# Changing a nanobody against a GNAT family acetyltransferase

The target was a GNAT family acetyltransferase from Staphylococcaceae: MEIKLVDTFDNSYLDTIYKTYQSVGWLNHNKDNIESILKNSTHNVFAIHNSKVIGIGRALSDGVFNAAIYDVIVRPEYQNLKIGSRIVNDLLEQIGDVSCIHLISTTGKIEFYNKQGFKKLKTAMAIYQSEKLKMAYTE

The starting nanobody, numbered sequentially along its chain: QLQLVESGGGLVQAGGSMRLSCAASGSISIYNMGWHRQAPGKQRELVAAIDGGKTAYDDSVKGRFTISRDNTKNTVYLQMNSLKVEDTAVYYCARGGGGSIGEYDYWGQGTQVTVSS

Structure prediction before any mutation:
């Protein structure tokens, strides 16, 4: 299976990227806001198979001290092929040498990110604008 | 920890209807939910997804299948109408993990749907 990683967003891929967000049930992501978040990200990764974007990752980095990883997504039919690992490793290489690279994992993926070299934070804080999310994800 | 249990599968004649249920052992209210299927010798494919008030469907099932949820019962449904032989598959319920990382973290064991001609 030939899967290529590219780091450049191209508007010609927007439809297939949209389908990848849909494949994991992220239906509040429409084409307009997907284009916006990818263009505002400092680093992107796209995993391509047969002209389809089947995996995505993005990061926001200041290039000196801090970066954050978002939207590590792999279409369900391509999971268990280590594509998620390849995406994260590519992002880490693109971000390079900063003081801190962080993300907010799901509870089901903590061990995956531990194996990628991430550690749980002792003092992570967030504001969730949704009361439901605040109750689900904060103490 | 979270368990998803599908039910409602079985044998049905083409043109018939069937309703699948997915009971979750915990809350689903803030999570994206989905139904996937896997036919013999094929890759697992998305059938329908629900995220808040939005739904999406694979082109092969649009107009025939409807996903819905009852958050008070922690249950997701798939209403399947006008069933075709090619709808024969194991159907899986899935729940997202709720973070900034996009994957379905939890999967059910699946329920067999067999459509006979």
């Amino acid at each position: 299976m030939e899967i290529k990683l590219v780091d450049t967003f191209d508007n010609s891929y927007l439809d297939t990227i949209y389908k990848t967000y849909q494949s994991v049930g992220w239906l509040n992501h429409n084409k307009d806001n997907i284009e916006s978040i990818l263009k505002n990200s400092t680093h992107n990764v796209f995993a391509i198979h047969n002209s389809k974007v089947i995996g995505i990752g993005r990061a926001l980095s200041d290039g000196v001290f801090n970066a954050a990883i978002y939207d590590v997504i792999v279409r369900p039919e391509y999971q268990n092929l280590k594509i998620g690992s390849r995406i994260v490793n590519d992002l880490l290489e693109q971000i390079g040498d900063v003081s801190c690279i962080h993300l907010i994992s799901t509870t089901g993926k903590i061990e995956f990110y531990n194996k990628q070299g991430f550690k749980k934070l002792k003092t992570a804080m967030a504001i969730y604008q949704s009361e439901k999310l605040k109750m689900a994800y904060t103490e | 920890q979270l368990q998803l249990v599908e039910s409602g599968g079985g044998l049905v004649q083409a043109g018939g209807s069937m309703r699948l249920s997915c009971a979750a052992s915990g809350s689903i209210s803030i999570y994206n939910m989905g139904w996937h299927r896997q036919a013999p010798g094929k890759q697992r494919e998305l059938v329908a997804a629900i995220d808040g008030g939005k739904t999406a469907y694979d082109d092969s099932v649009k107009g025939r299948f409807t996903i819905s949820r009852d958050n008070t019962k922690n249950t997701v449904y798939l209403q399947m109408n006008s069933l075709k032989v090619e709808d024969t598959a194991v159907y899986y319920c899935a729940r997202g993990g709720g973070g900034s990382i996009g994957e379905y973290d939890y999967w059910g064991q699946g329920t067999q749907v067999t459509v006979s001609s």

All structures and binding effects described here were computed, not measured.

1. Ala49Trp + Asp51Phe + Gly98Trp + Tyr104Asp was expected to reduce affinity sharply. In the starting nanobody, Ala49 and Asp51 of CDR2 lay against target Leu27, while Tyr104 of CDR3 covered target Val24 and Pro76. The variant could not be placed reliably. Added bulk may have crowded the interface, or aspartate may have suited that nonpolar patch poorly.

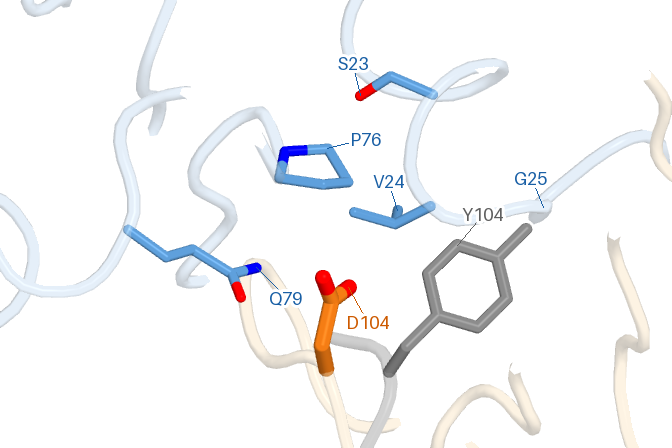
Tyr104Asp overlaid on the earlier pose near target Val24 and Pro76, with the old side chain gray, the new one orange and target residues blue. Here and below, any dashes link polar atoms that lie close in one sampled model; the discussion ignores those that don't recur across predictions.

2. Ser100Phe + Ile101Leu was expected to hurt. Ser100 had hydrogen-bonded to the target backbone at Asp71 and Ile104, and Ile101 had rested on target Val72 and Tyr113. With no dependable pose for the variant, neither CDR3 change could be singled out.

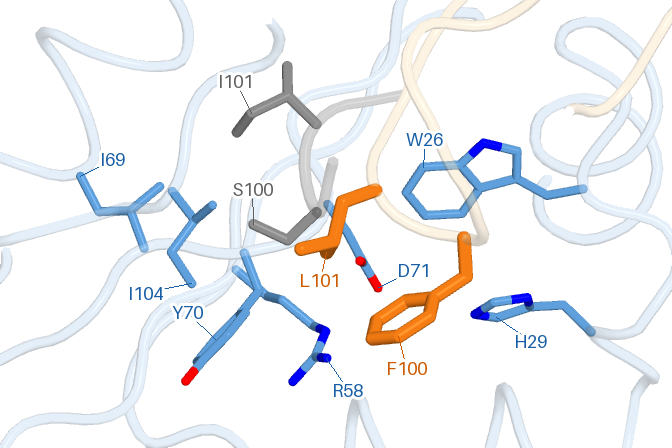
Ser100Phe + Ile101Leu overlaid on the earlier pose, near target Tyr70, Asp71 and Ile104.

3. On its own, Tyr31Asp was expected to reduce affinity. This CDR1 tyrosine had leaned against target Tyr137. The new binding geometry was uncertain, but a short, charged side chain probably could not replace the ring's packing.

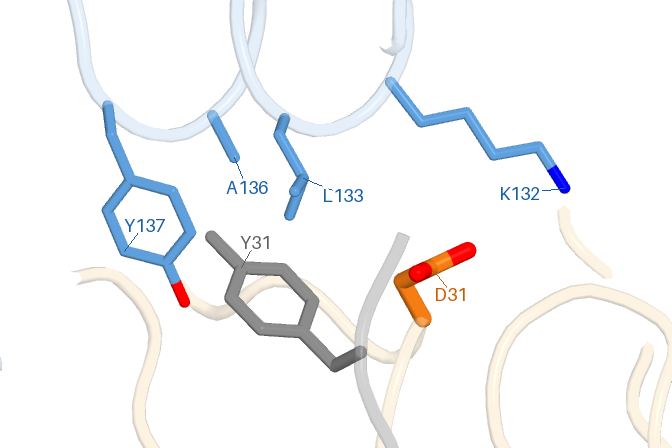
Tyr31Asp beside target Ala136 and Tyr137.

4. Asp51Ile + Thr55Leu + Ile101Arg + Tyr104Phe was expected to hurt badly, leaving the starting design as the running best. No trustworthy pose emerged. Possible costs included losing Asp51's hydrogen bond to the backbone of target Leu27 and bringing a charge to where Ile101 had met target Val72 and Tyr113.

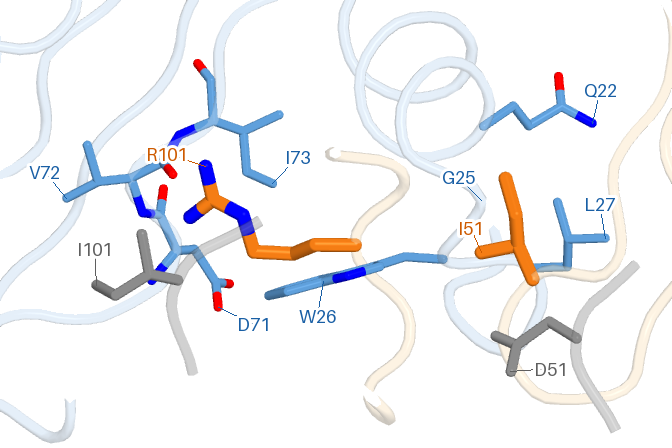
Ile101Arg and Asp51Ile overlaid on the earlier pose, near target Leu27 and Val72.

5. Glu103Gly + Tyr104Trp was expected to enhance affinity and became the running best. Trp104 kept the packing on target Val24 and Pro76, spread onto Gly25, and hydrogen-bonded to the target backbone at Ser23 instead of Gly25. Gly103 gave up a salt bridge to target Lys109, and the framework lost contact with target Pro76 and Glu77 but reached Ser23. The broader ring may have outweighed the losses, or glycine may have let the loop settle.

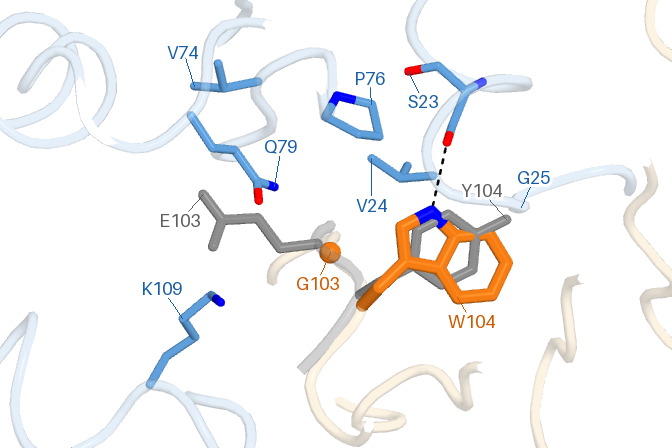
Glu103Gly + Tyr104Trp with target Ser23, Val24, Pro76 and Lys109.

6. Ala56Val + Trp104Glu was expected to reduce affinity greatly. Ala56 had touched target Leu27, and Trp104 had covered target Val24, Gly25 and Pro76. The variant's placement was unresolved, though, as in variant 1, an acid seemed a poor substitute for a ring on this patch.

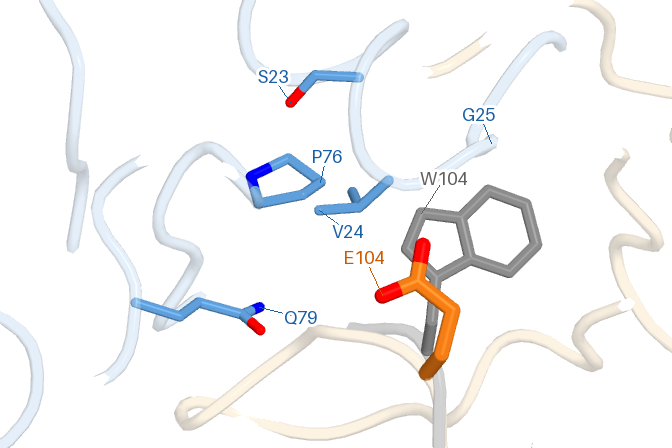
Trp104Glu overlaid on the earlier pose, near target Val24 and Pro76.

7. Ala49Met + Ile50Arg + Ala56Leu + Ser100Met was expected to hurt severely. Both CDR2 alanines had sat against target Leu27, which Ile50 only grazed, while Ser100 had met target Tyr70. Larger side chains may have left Leu27 too little room, but there was no reliable model to confirm this.

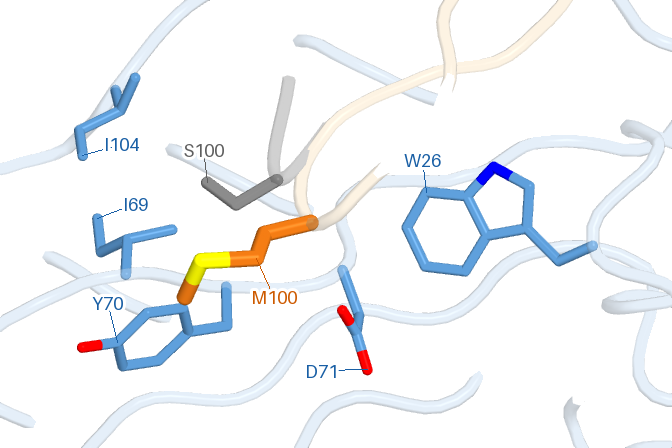
Ser100Met near target Tyr70, Asp71 and Ile104.

8. With Asn32Val + Gly99Arg + Ile101Leu + Asp105Lys, affinity was expected to fall steeply. Asn32 had hydrogen-bonded to the backbone of target Val24, and Asp105 had formed a salt bridge with target Lys109. The new contacts were uncertain, but reversing that charge could have turned attraction into repulsion.

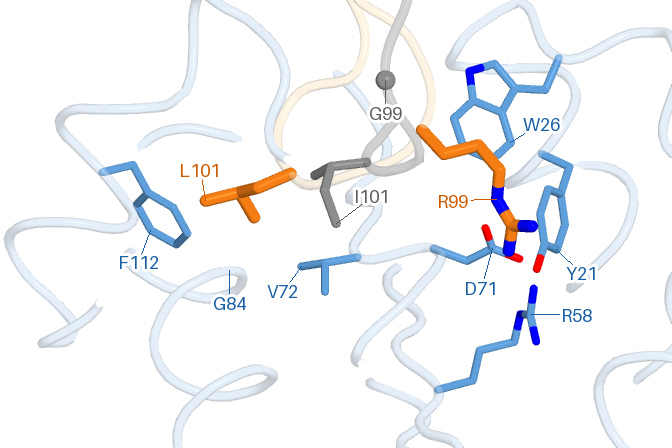
Ile101Leu and Gly99Arg overlaid on the earlier pose, near target Trp26, Asp71 and Val72.

9. Gly99Ile was expected to leave affinity about the same and was not kept. Where glycine had made little contact, isoleucine reached target Tyr128 and Tyr137. Meanwhile, binder Ile30 lost target Leu133 and binder Tyr31 lost target Tyr137, so losses in CDR1 may have cancelled the gain in CDR3.

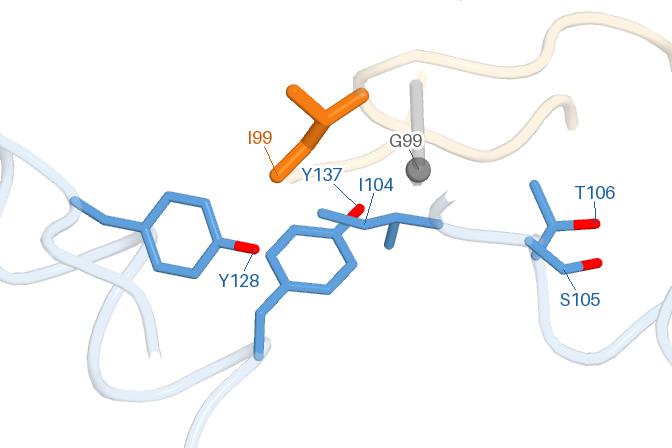
Gly99Ile beside target Tyr128 and Tyr137.

10. Ile101Phe was expected to make little difference, and variant 5 remained the running best. The ring kept target Val72 and Tyr113 and added Lys109 and Phe112. New backbone hydrogen bonds appeared too, but binder Ser100 and Asp105 lost packing, perhaps offsetting the gains.

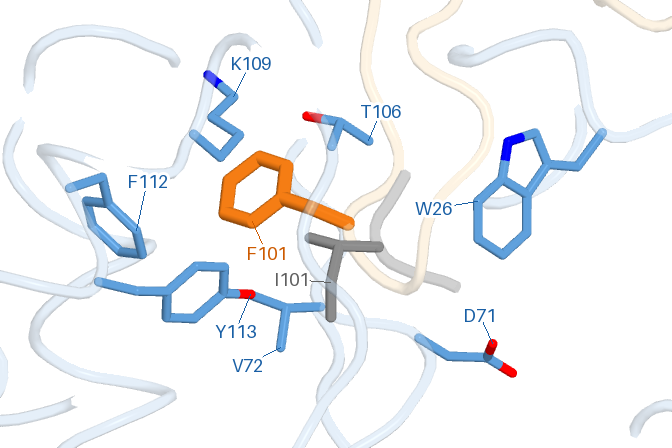
Ile101Phe among target Val72, Lys109, Phe112 and Tyr113.

11. Ile30Pro + Gly99Ile + Ser100Tyr + Ile101Val was expected to help, and all four changes were carried forward. Tyr100 retained the backbone hydrogen bond with target Asp71, packed against target Ile104 and Tyr128, and hydrogen-bonded to the latter. Ile99 met target Leu133 and Tyr137, which position 30 gave up on becoming proline, while Val101 stayed on target Tyr113. The two loops may have shared this surface better.

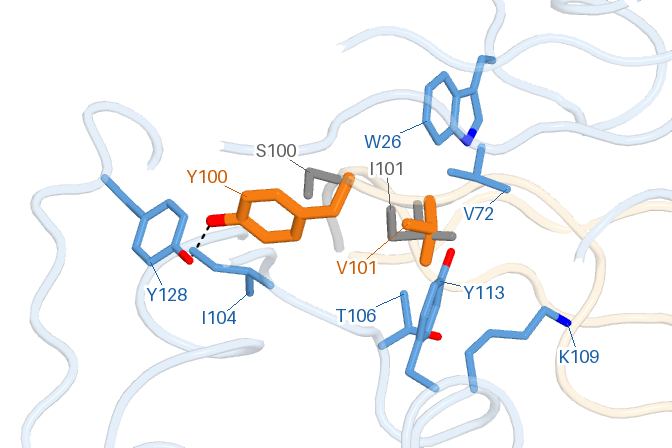
Ser100Tyr and Ile101Val with target Ile104, Tyr113 and Tyr128.

12. Trp104Tyr + Asp105Ala was expected to reduce affinity sharply, and no convincing pose was found. The ring over target Val24 and Pro76 shrank, and the carboxylate paired with target Lys109 disappeared. Since the starting design had accommodated Tyr104, losing Asp105 was a plausible cause, though it was not tested alone.

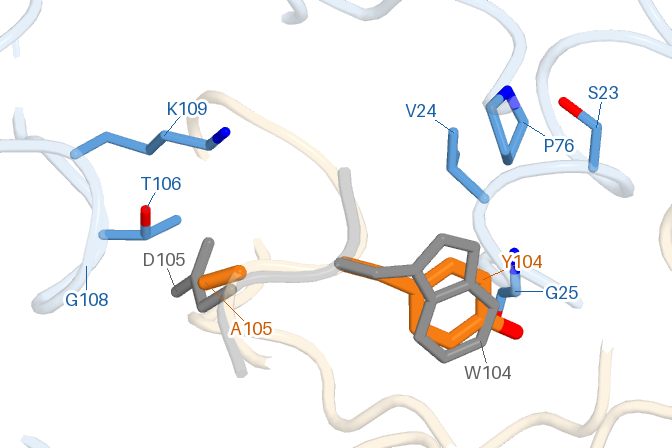
Trp104Tyr + Asp105Ala near target Val24, Pro76, Thr106 and Lys109.

13. Tyr31Ile + Asp51Leu was expected to hurt a great deal. In the running best, Tyr31 touched target Ala136 and Asp51 hydrogen-bonded to the backbone of target Leu27. The variant's position was unclear, but losing both an aromatic ring and a hydrogen-bond acceptor may have loosened CDR1 and CDR2 together.

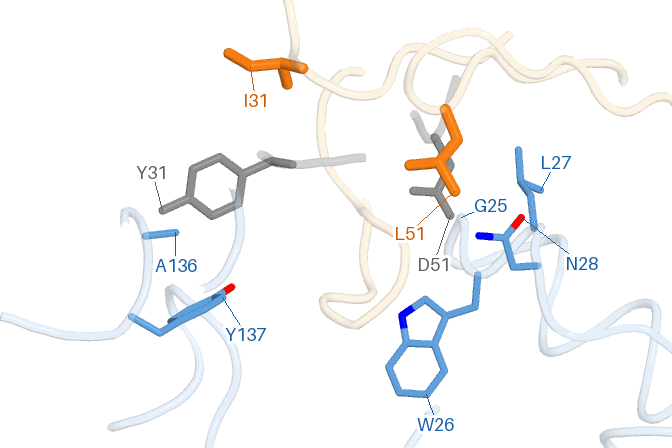
Tyr31Ile + Asp51Leu with target Leu27, Ala136 and Tyr137.

14. Gly97Asp was expected to enhance affinity, giving a new running best. This CDR3 position kept its backbone hydrogen bond to target Tyr137 and gained a side chain that rested on target Thr106. That contact, or a less flexible loop, apparently outweighed losses elsewhere, including hydrogen bonds to target Gly25 and Thr107.

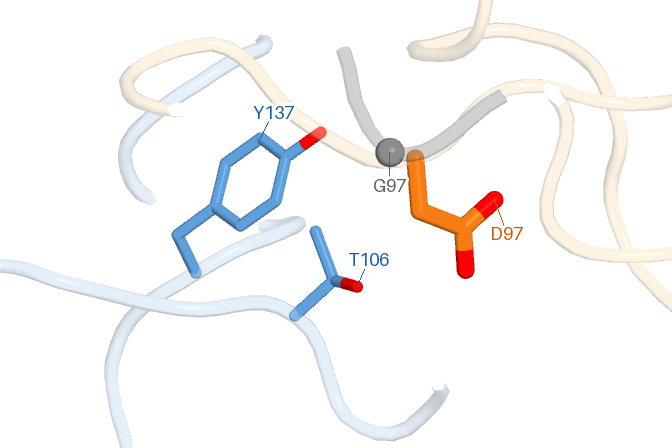
Gly97Asp beside target Thr106 and Tyr137.

15. Ala49Thr + Gly103Arg was expected to hurt. Thr49 kept target Leu27 and added Gly25. Arg103 reached target Thr106 and Lys109, where glycine had made almost no contact, but it set a positive charge beside that lysine, and binder Asp105 lost its salt bridge. The electrostatic cost probably exceeded the benefit of new packing and hydrogen bonds.

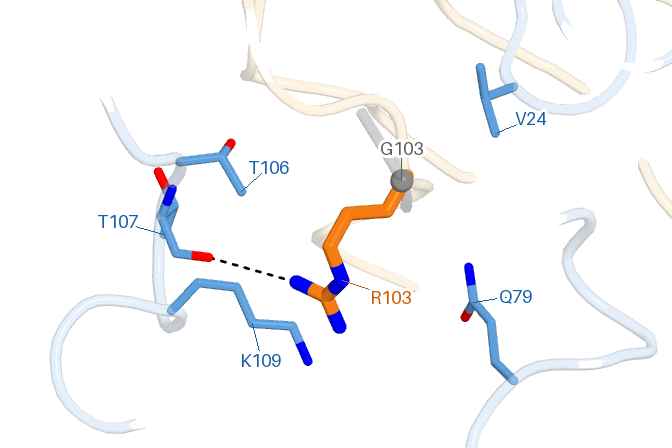
Gly103Arg near target Thr106 and Lys109.

16. For Ser29Arg + Gly102Asp, reduced affinity was expected. Position 29 stayed at the fringe, while Asp102 kept the backbone pairing with target Val72 and added a salt bridge to target Lys109. However, binder Trp104 left target Pro76, and binder Asn32 moved its hydrogen bond from target Val24 to Gly25. The new charge pair may have come at the expense of fit nearby.

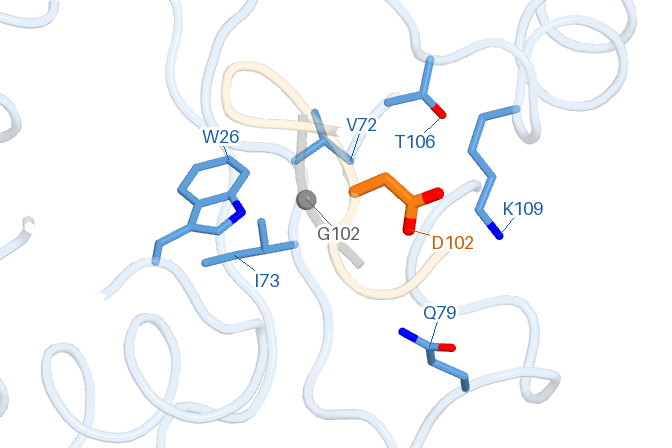
Gly102Asp with target Val72 and Lys109.

17. Tyr100Ser, a return to the starting residue, was expected to reduce affinity. Serine preserved the contact with target Tyr70 and the backbone bond with Asp71, but lost target Ile104 and Tyr128, and binder Val101 slipped off target Val72. This isolated change suggested that tyrosine's reach had contributed to the gain in variant 11.

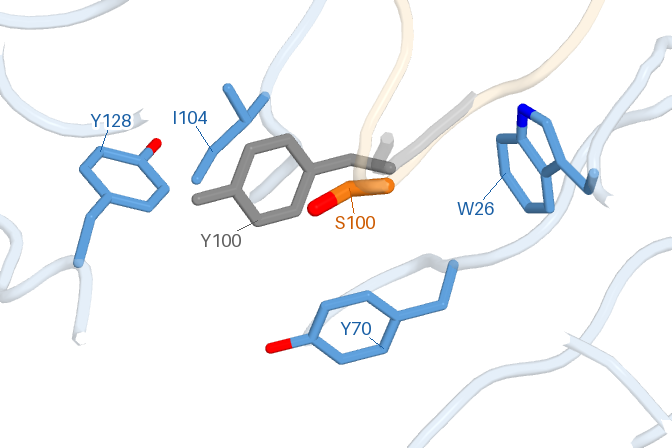
Tyr100Ser among target Tyr70, Ile104 and Tyr128.

The best design overall was variant 14, predicted to be far better than the start. It carried Ile30Pro + Gly97Asp + Gly99Ile + Ser100Tyr + Ile101Val + Glu103Gly + Tyr104Trp.

Its sequence: QLQLVESGGGLVQAGGSMRLSCAASGSISPYNMGWHRQAPGKQRELVAAIDGGKTAYDDSVKGRFTISRDNTKNTVYLQMNSLKVEDTAVYYCARGDGIYVGGWDYWGQGTQVTVSS

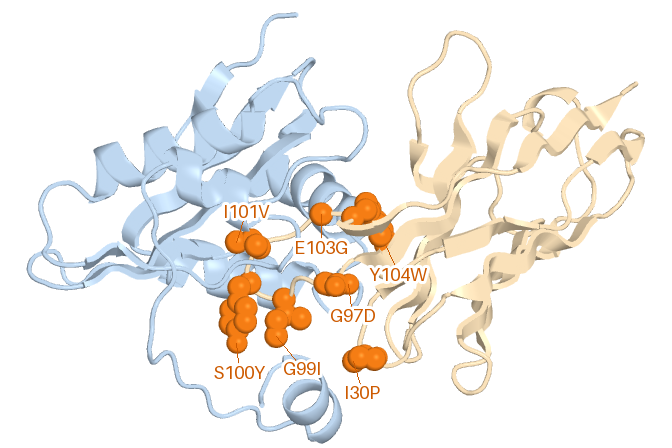
The final complex, with the target pale blue, the binder pale orange and side chains that differ from the start as orange spheres.

For this target, the predictions favored an interface carried by CDR3. Single changes supported Asp97 against target Thr106 and Tyr100 against target Ile104 and Tyr128. Grouped changes pointed, less directly, to tryptophan at 104 over target Val24 and Pro76, an acid at 105 facing target Lys109, nonpolar side chains at 99 and 101, and glycines at 102 and 103. Elsewhere on the binder, they favored keeping the ring of Tyr31 near target Tyr137, and surrounding target Leu27 with a hydrogen-bonding Asp51 and small residues at 49 and 56.

The predictions disfavored variants with an acid at binder position 31 or 104, a positive charge near target Lys109, or extra bulk around target Leu27, although most of those changes came with others. Added contacts alone were not enough: several variants that gained some while disturbing others were expected to bind no better, or worse.